Designing a minibinder for a barstar domain protein

The target is a protein from Saezia sanguinis containing a barstar (barnase inhibitor) domain, and the sequence used may be only part of it. The binder has 65 residues.

Target sequence: MAQLRLVTLDLQALQTLNDLLDAFALAFEYAEGYSGKNPDSCIDILSGLRFPEQGMTRAHLAEDESILLRAIHMGEASNTIRQWLCTIVAAVNSRAGEMEQAPLIYLLLTE

Starting binder: MEEMEIEIDGKKYLFRPNEELIKEIELDNLTFKYYIATDDDGKEYYVIEVYNKNGILIQVFLKEK

Predicted complex (target, then binder):
């Protein structure tokens, strides 16, 4: 049985890629010195949530824990936000799967 | 998707997949699997799983039905 931790992002409030990246940094409590200012950095930092020894985040997941990301207002979000969100999620889940781990992020779409 | 547990507002909820695959589609080297999951309150969710060409689950979308 998988354990889920809820994180909520209101996509209507996000206008730019940087807004999305900043929202991830806040929600996942990036450690000092880790800004996540581009998608590759964001993907690296998020992929480290299950590896607390890497010290990239203050928030940590157990190996059997995943994020349930509740994406509010997906239909009202810009195409830029929707595409980057899905791209980042696919990249982190692909890395987890290559390590034979469960997906890191499940997307719950709500209004 | 396996059985999953989540805590919302201090209450724990269990998602149970109905185990019935509704539809499977292959497009651009991706495999899409559609089914229904149900939580403890009887709410149903559309679930879409996306697998890449190597069989890795890269996206899971859930939306209340």

The site includes the target's N-terminal residues, strands around Leu4, Leu68 and Leu107, and a helical face from Cys86 to Glu98. The starting binder pairs its first strand with target Ala2 and Leu4, and its sixth with target Leu107 and Leu109.

All structures and changes in binding here are computed, and none is confirmed by measurement. Each candidate carries substitutions in the binder and is compared with the parent, the best design so far.

Q: Is leucine in place of Met4 predicted to improve on the starting binder?

A: No, the two are roughly equal, and Met4 stays. In the first strand, either side chain rests against target Leu4 and Tyr106, so this greasy patch seems to accept both shapes.

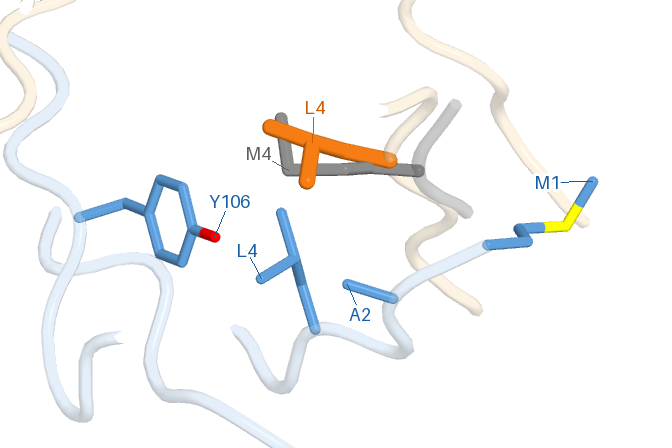
Leucine in place of Met4 near target Leu4 and Tyr106, with the old side chain gray, the new one orange and target residues blue. Throughout, dashed lines are the polar contacts of just the one model drawn; the text goes by what most predictions agree on, which may be fewer bonds.

Q: What's the likely effect of glycine in place of Tyr45, with leucine in place of Ile58?

A: Likely a large loss in binding. Leu58, in the sixth strand, keeps isoleucine's contacts with target Ala90, Asn93 and Ser94. Gly45 gives up tyrosine's packing against target Leu108, and binder Glu2, Glu3 and Glu5 lose contacts with target Ala2. Glycine may loosen the fifth strand, though neither substitution is tested alone.

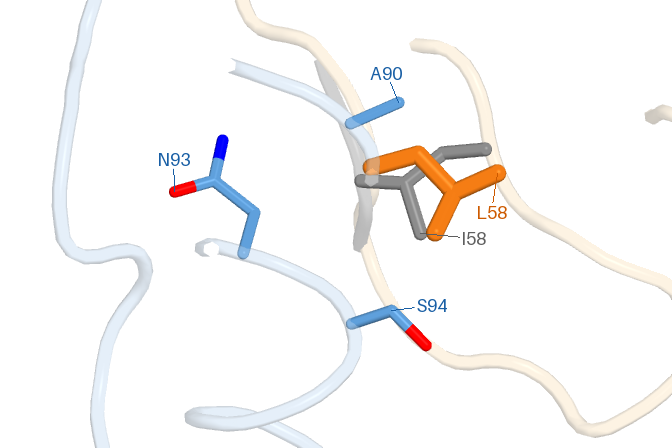
Leucine in place of Ile58, with target Ala90, Asn93 and Ser94.

Q: With phenylalanine in place of both Glu2 and Asn52, is predicted binding worse than the parent's?

A: Yes, far worse. Phe2 trades glutamate's packing and hydrogen bond at target Ala2 for contact with target Tyr106, while loop position 52 only grazes target Ser94 either way. Backbone hydrogen bonds from binder Glu3 to target Ala2 and from binder Glu5 to target Leu4 disappear. The new rings, separately or together, may disturb this strand pairing.

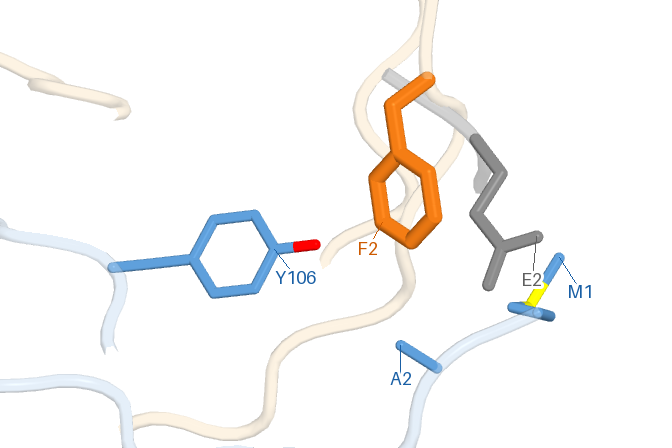
Phenylalanine in place of Glu2, with target Met1, Ala2 and Tyr106.

Q: Is methionine in place of Ile58 expected to be an improvement?

A: No, it comes out about even, and the parent stands. Met58 loses contact with target Ser94 but still touches target Ala90, and its backbone still bonds to target Asn93. A flexible hydrophobic chain apparently serves against this helix too.

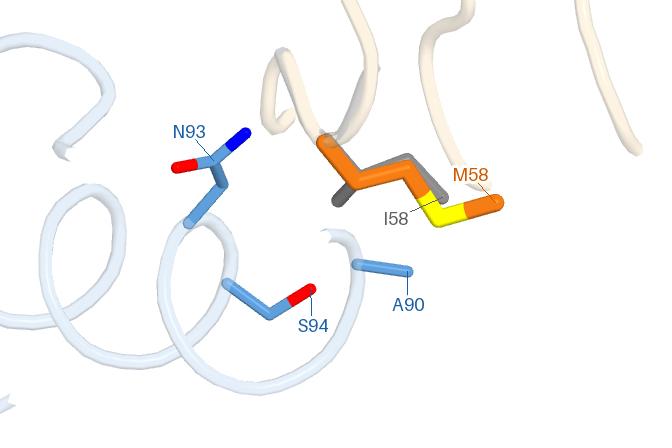
Methionine in place of Ile58, with target Ala90, Asn93 and Ser94.

Q: What's the likely effect of phenylalanine in place of Leu57?

A: Likely a large loss. Leu57 sits in the loop before the sixth strand, against target Pro103. With phenylalanine, the binder cannot be placed on the target with confidence. The rigid ring may fit poorly, but there are no reliable contacts to check.

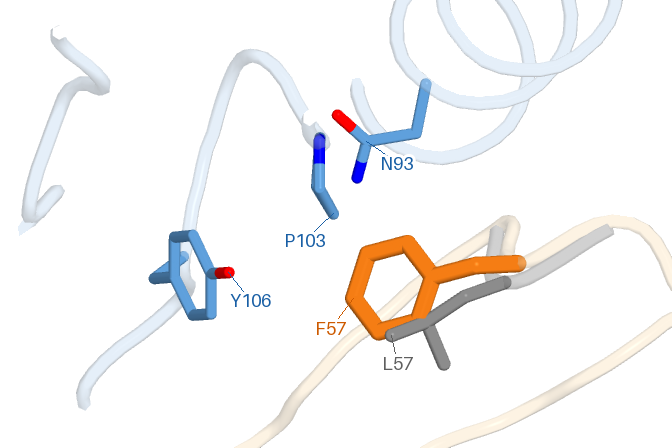
Phenylalanine in place of Leu57, with target Asn93, Pro103 and Tyr106.

Q: Does valine in place of Ile6, with leucine in place of Ile22, weaken predicted binding?

A: No, it strengthens it, and this candidate becomes the parent. The smaller Val6 still reaches target Leu4, Leu6 and Leu68, and position 22, in the third strand, has no lasting target contact either way. Binder Glu2 gains a hydrogen bond to the backbone of target Met1. A subtle repacking may help, but neither substitution can take sole credit.

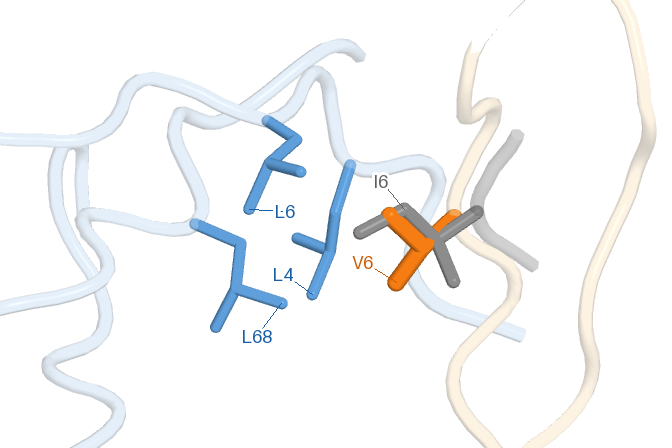
Valine in place of Ile6, with target Leu4, Leu6 and Leu68.

Q: Is aspartate in place of Glu3, with methionine in place of Ile58, predicted to beat the parent?

A: No, it is a step backward. Asp3, in the opening loop, keeps the backbone bond to target Ala2 and adds contact with target Met1. Met58 again loses target Ser94, which binder Ile56 now touches. Since Met58 was neutral on the earlier parent, suspicion falls on Asp3 or the combination, though the contacts show no clear cause.

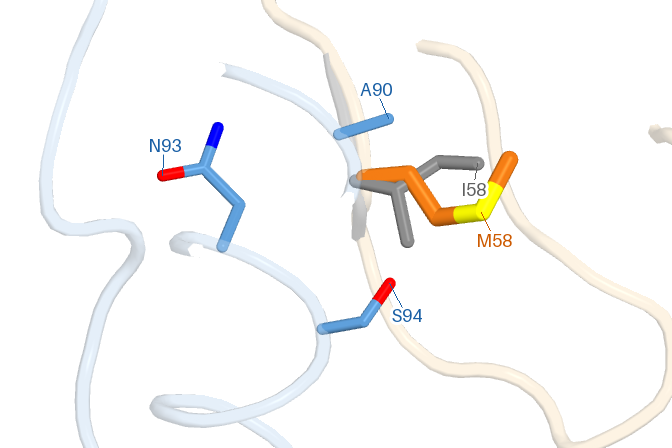
Methionine in place of Ile58, with target Ala90, Asn93 and Ser94.

Q: What's the likely effect of asparagine in place of Leu57?

A: Likely a loss. Asn57 still touches target Pro103, while binder Glu5 stops packing against target Gln3. A polar amide is probably a poorer partner for proline's nonpolar ring. Together with the phenylalanine result, this suggests that both leucine's shape and its hydrophobicity matter.

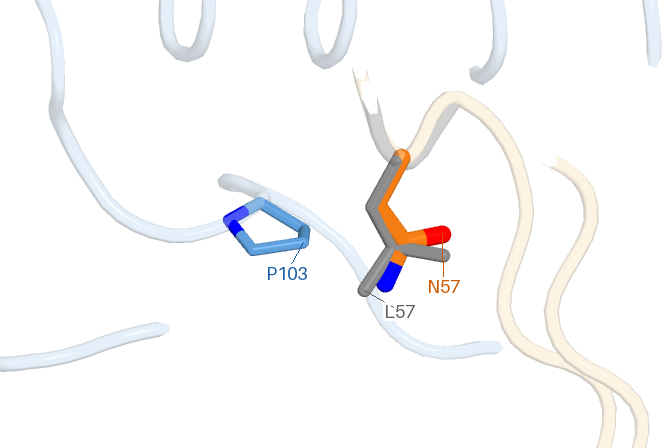
Asparagine in place of Leu57, with target Pro103.

Q: Is a candidate with valine in place of Leu14, serine in place of Asn18 and isoleucine in place of Val60 predicted to bind worse?

A: No, it does better, and all three carry forward. In the sixth strand, Ile60 keeps valine's contact with target Tyr106 and backbone pairing with target Leu107, and also reaches target Pro103. Val14 still touches target Met1, and loop position 18 stays off the interface. Binder Phe15 gains target Leu68, while binder Glu2 loses its bond to target Met1. Isoleucine's extra carbon may fill a gap, but its contribution is not isolated.

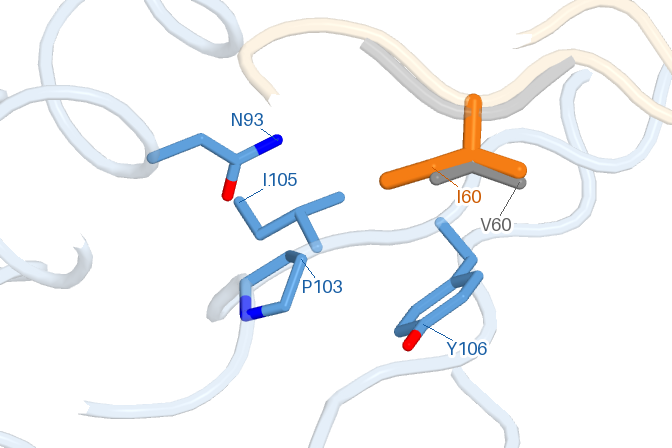
Isoleucine in place of Val60, with target Pro103, Ile105 and Tyr106.

Q: Is leucine in place of Ile56 expected to improve on this parent?

A: No, they are roughly equal, and Ile56 stays. This loop residue touches target Gly97 and Glu98, whereas leucine touches only Gly97. Elsewhere, gains such as binder Phe61 meeting target Leu109 may offset losses such as binder Phe15 leaving target Leu68.

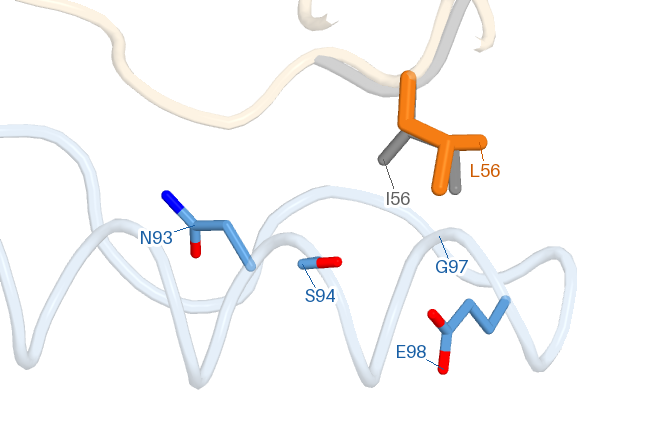
Leucine in place of Ile56, with target Ser94, Gly97 and Glu98.

Q: What's the likely effect of histidine in place of Ile56?

A: Likely no real change, so the parent is kept. His56 touches both target residues and adds a hydrogen bond to the backbone of target Gly97. The end of this helix seems to accept polar and nonpolar neighbours alike, perhaps because water could supply the same bond.

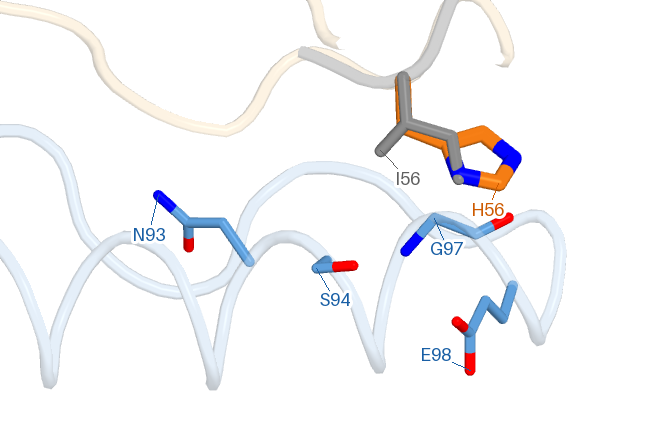
Histidine in place of Ile56, with target Ser94, Gly97 and Glu98.

Q: Does histidine in place of Glu5 make predicted binding worse?

A: No, they are comparable, and Glu5 stays. His5 loses the packing and hydrogen bond with target Gln3 but keeps contact with target Met1 and backbone pairing with target Ala2 and Leu4. That pairing probably matters more than the side chain.

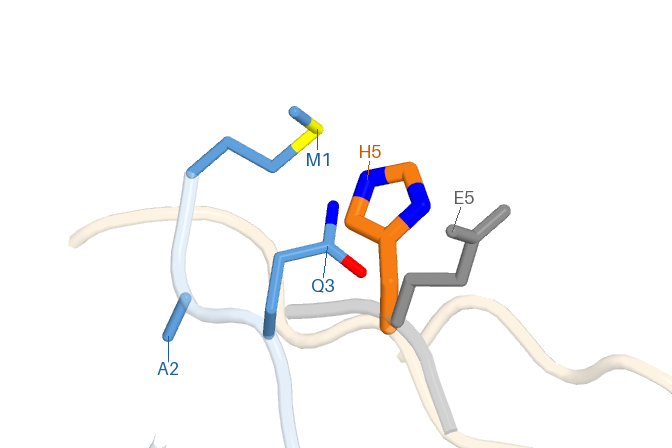
Histidine in place of Glu5, with target Met1, Ala2 and Gln3.

Q: Is phenylalanine in place of Ile58, with leucine in place of Ile60, predicted to be an improvement?

A: No, it is a long step backward, with no trustworthy bound arrangement. In the parent, Ile58 lies against target Ala90 and Ser94, and Ile60 against target Pro103 and Tyr106. A ring could crowd the helix, and leucine favors strands less than isoleucine does, but these possibilities cannot be separated.

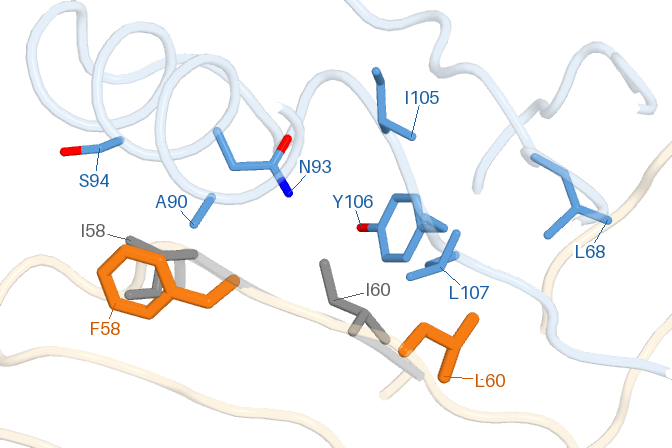
Phenylalanine in place of Ile58 and leucine in place of Ile60, with target Ala90, Asn93, Ser94, Tyr106 and Leu107.

Q: What's the likely effect of valine in place of Glu2, with isoleucine in place of Gln59?

A: Likely little change, and neither is adopted. Val2 loses the hydrogen bond to target Ala2 and only brushes it. In the sixth strand, Ile59 keeps contact with target Ala90 and exchanges glutamine's bond to the backbone of target Cys86 for packing against that residue. Nonpolar contact may make up for the lost bonds.

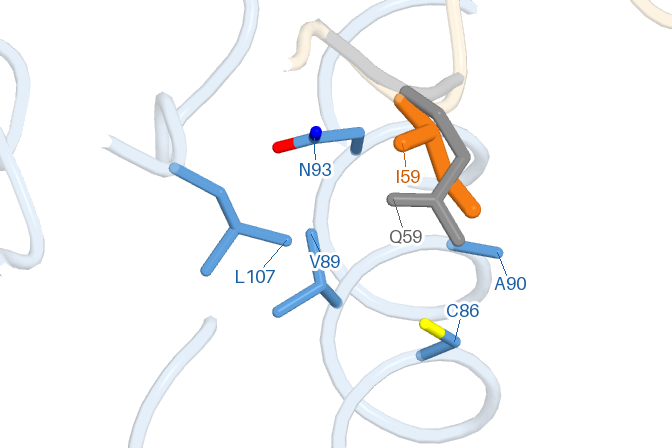
Isoleucine in place of Gln59, with target Cys86, Val89 and Ala90.

Q: With methionine in place of Glu5 and tryptophan in place of Ile60, is binding expected to be worse?

A: Yes, much worse. Both keep their backbone pairing, but Met5 loses target Gln3 and Trp60 loses target Pro103. Binder Phe15 and Tyr45 also part from target Leu68 and Leu108, respectively. Histidine gave up Gln3 at no clear cost, so the bulky tryptophan is the likelier cause, though it is not tested alone.

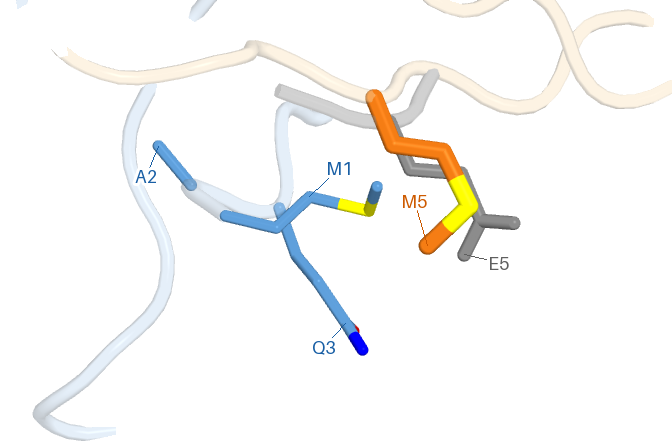
Methionine in place of Glu5, with target Met1, Ala2 and Gln3.

Q: Is leucine in place of Asp39 predicted to improve on the parent?

A: Yes, and it becomes the parent. Neither residue makes lasting contact with the target from this spot in the fourth strand. Elsewhere, binder Phe15 gains target Leu4 and binder Leu62 gains target Tyr106, while binder Val6 loses target Leu6 and Leu68 and binder Glu3 loses its bond to target Ala2. These mixed shifts do not explain the gain. Leucine suits a strand better than aspartate and may steady the binder's fold.

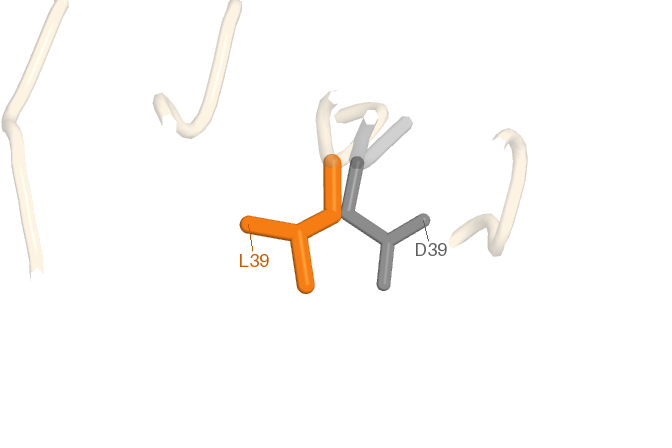
Leucine in place of Asp39, with no target residue near enough to draw.

This candidate is the best overall, predicted to bind far better than the start, with a confidently modelled interface. It carries Val6, Val14, Ser18, Leu22, Leu39 and Ile60.

Final binder: MEEMEVEIDGKKYVFRPSEELLKEIELDNLTFKYYIATLDDGKEYYVIEVYNKNGILIQIFLKEK

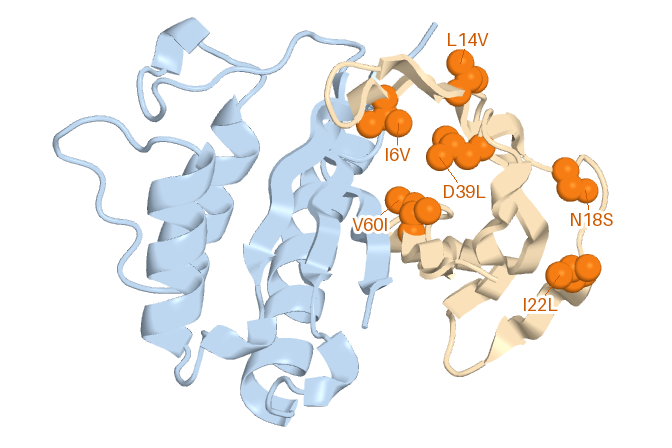
The final complex, with the target pale blue, the binder pale orange and side chains that differ from the start as orange spheres.

For this target, the predictions favor backbone pairing at two places: binder position 5 with target Ala2 and Leu4, and binder positions 60 and 62 with target Leu107 and Leu109. Around these, they favor moderately sized hydrophobic side chains in the binder: methionine or leucine at 4, valine at 6, leucine at 57 against target Pro103, isoleucine at 58 against the helix, and isoleucine at 60 against target Pro103 and Tyr106. The best design also packs its Phe15, Tyr45, Phe61 and Leu62 against target leucines, and forms a salt bridge from its Lys63 to target Glu111.

Binder positions 5, 56 and probably 59 allow more freedom, and leucine is favored at 39 despite lying off the interface. The predictions argue against phenylalanine or asparagine at 57. Less firmly, because they appear only in combinations, they argue against glycine at 45, aspartate at 3, leucine at 60 and large aromatic rings at 2, 52, 58 or 60.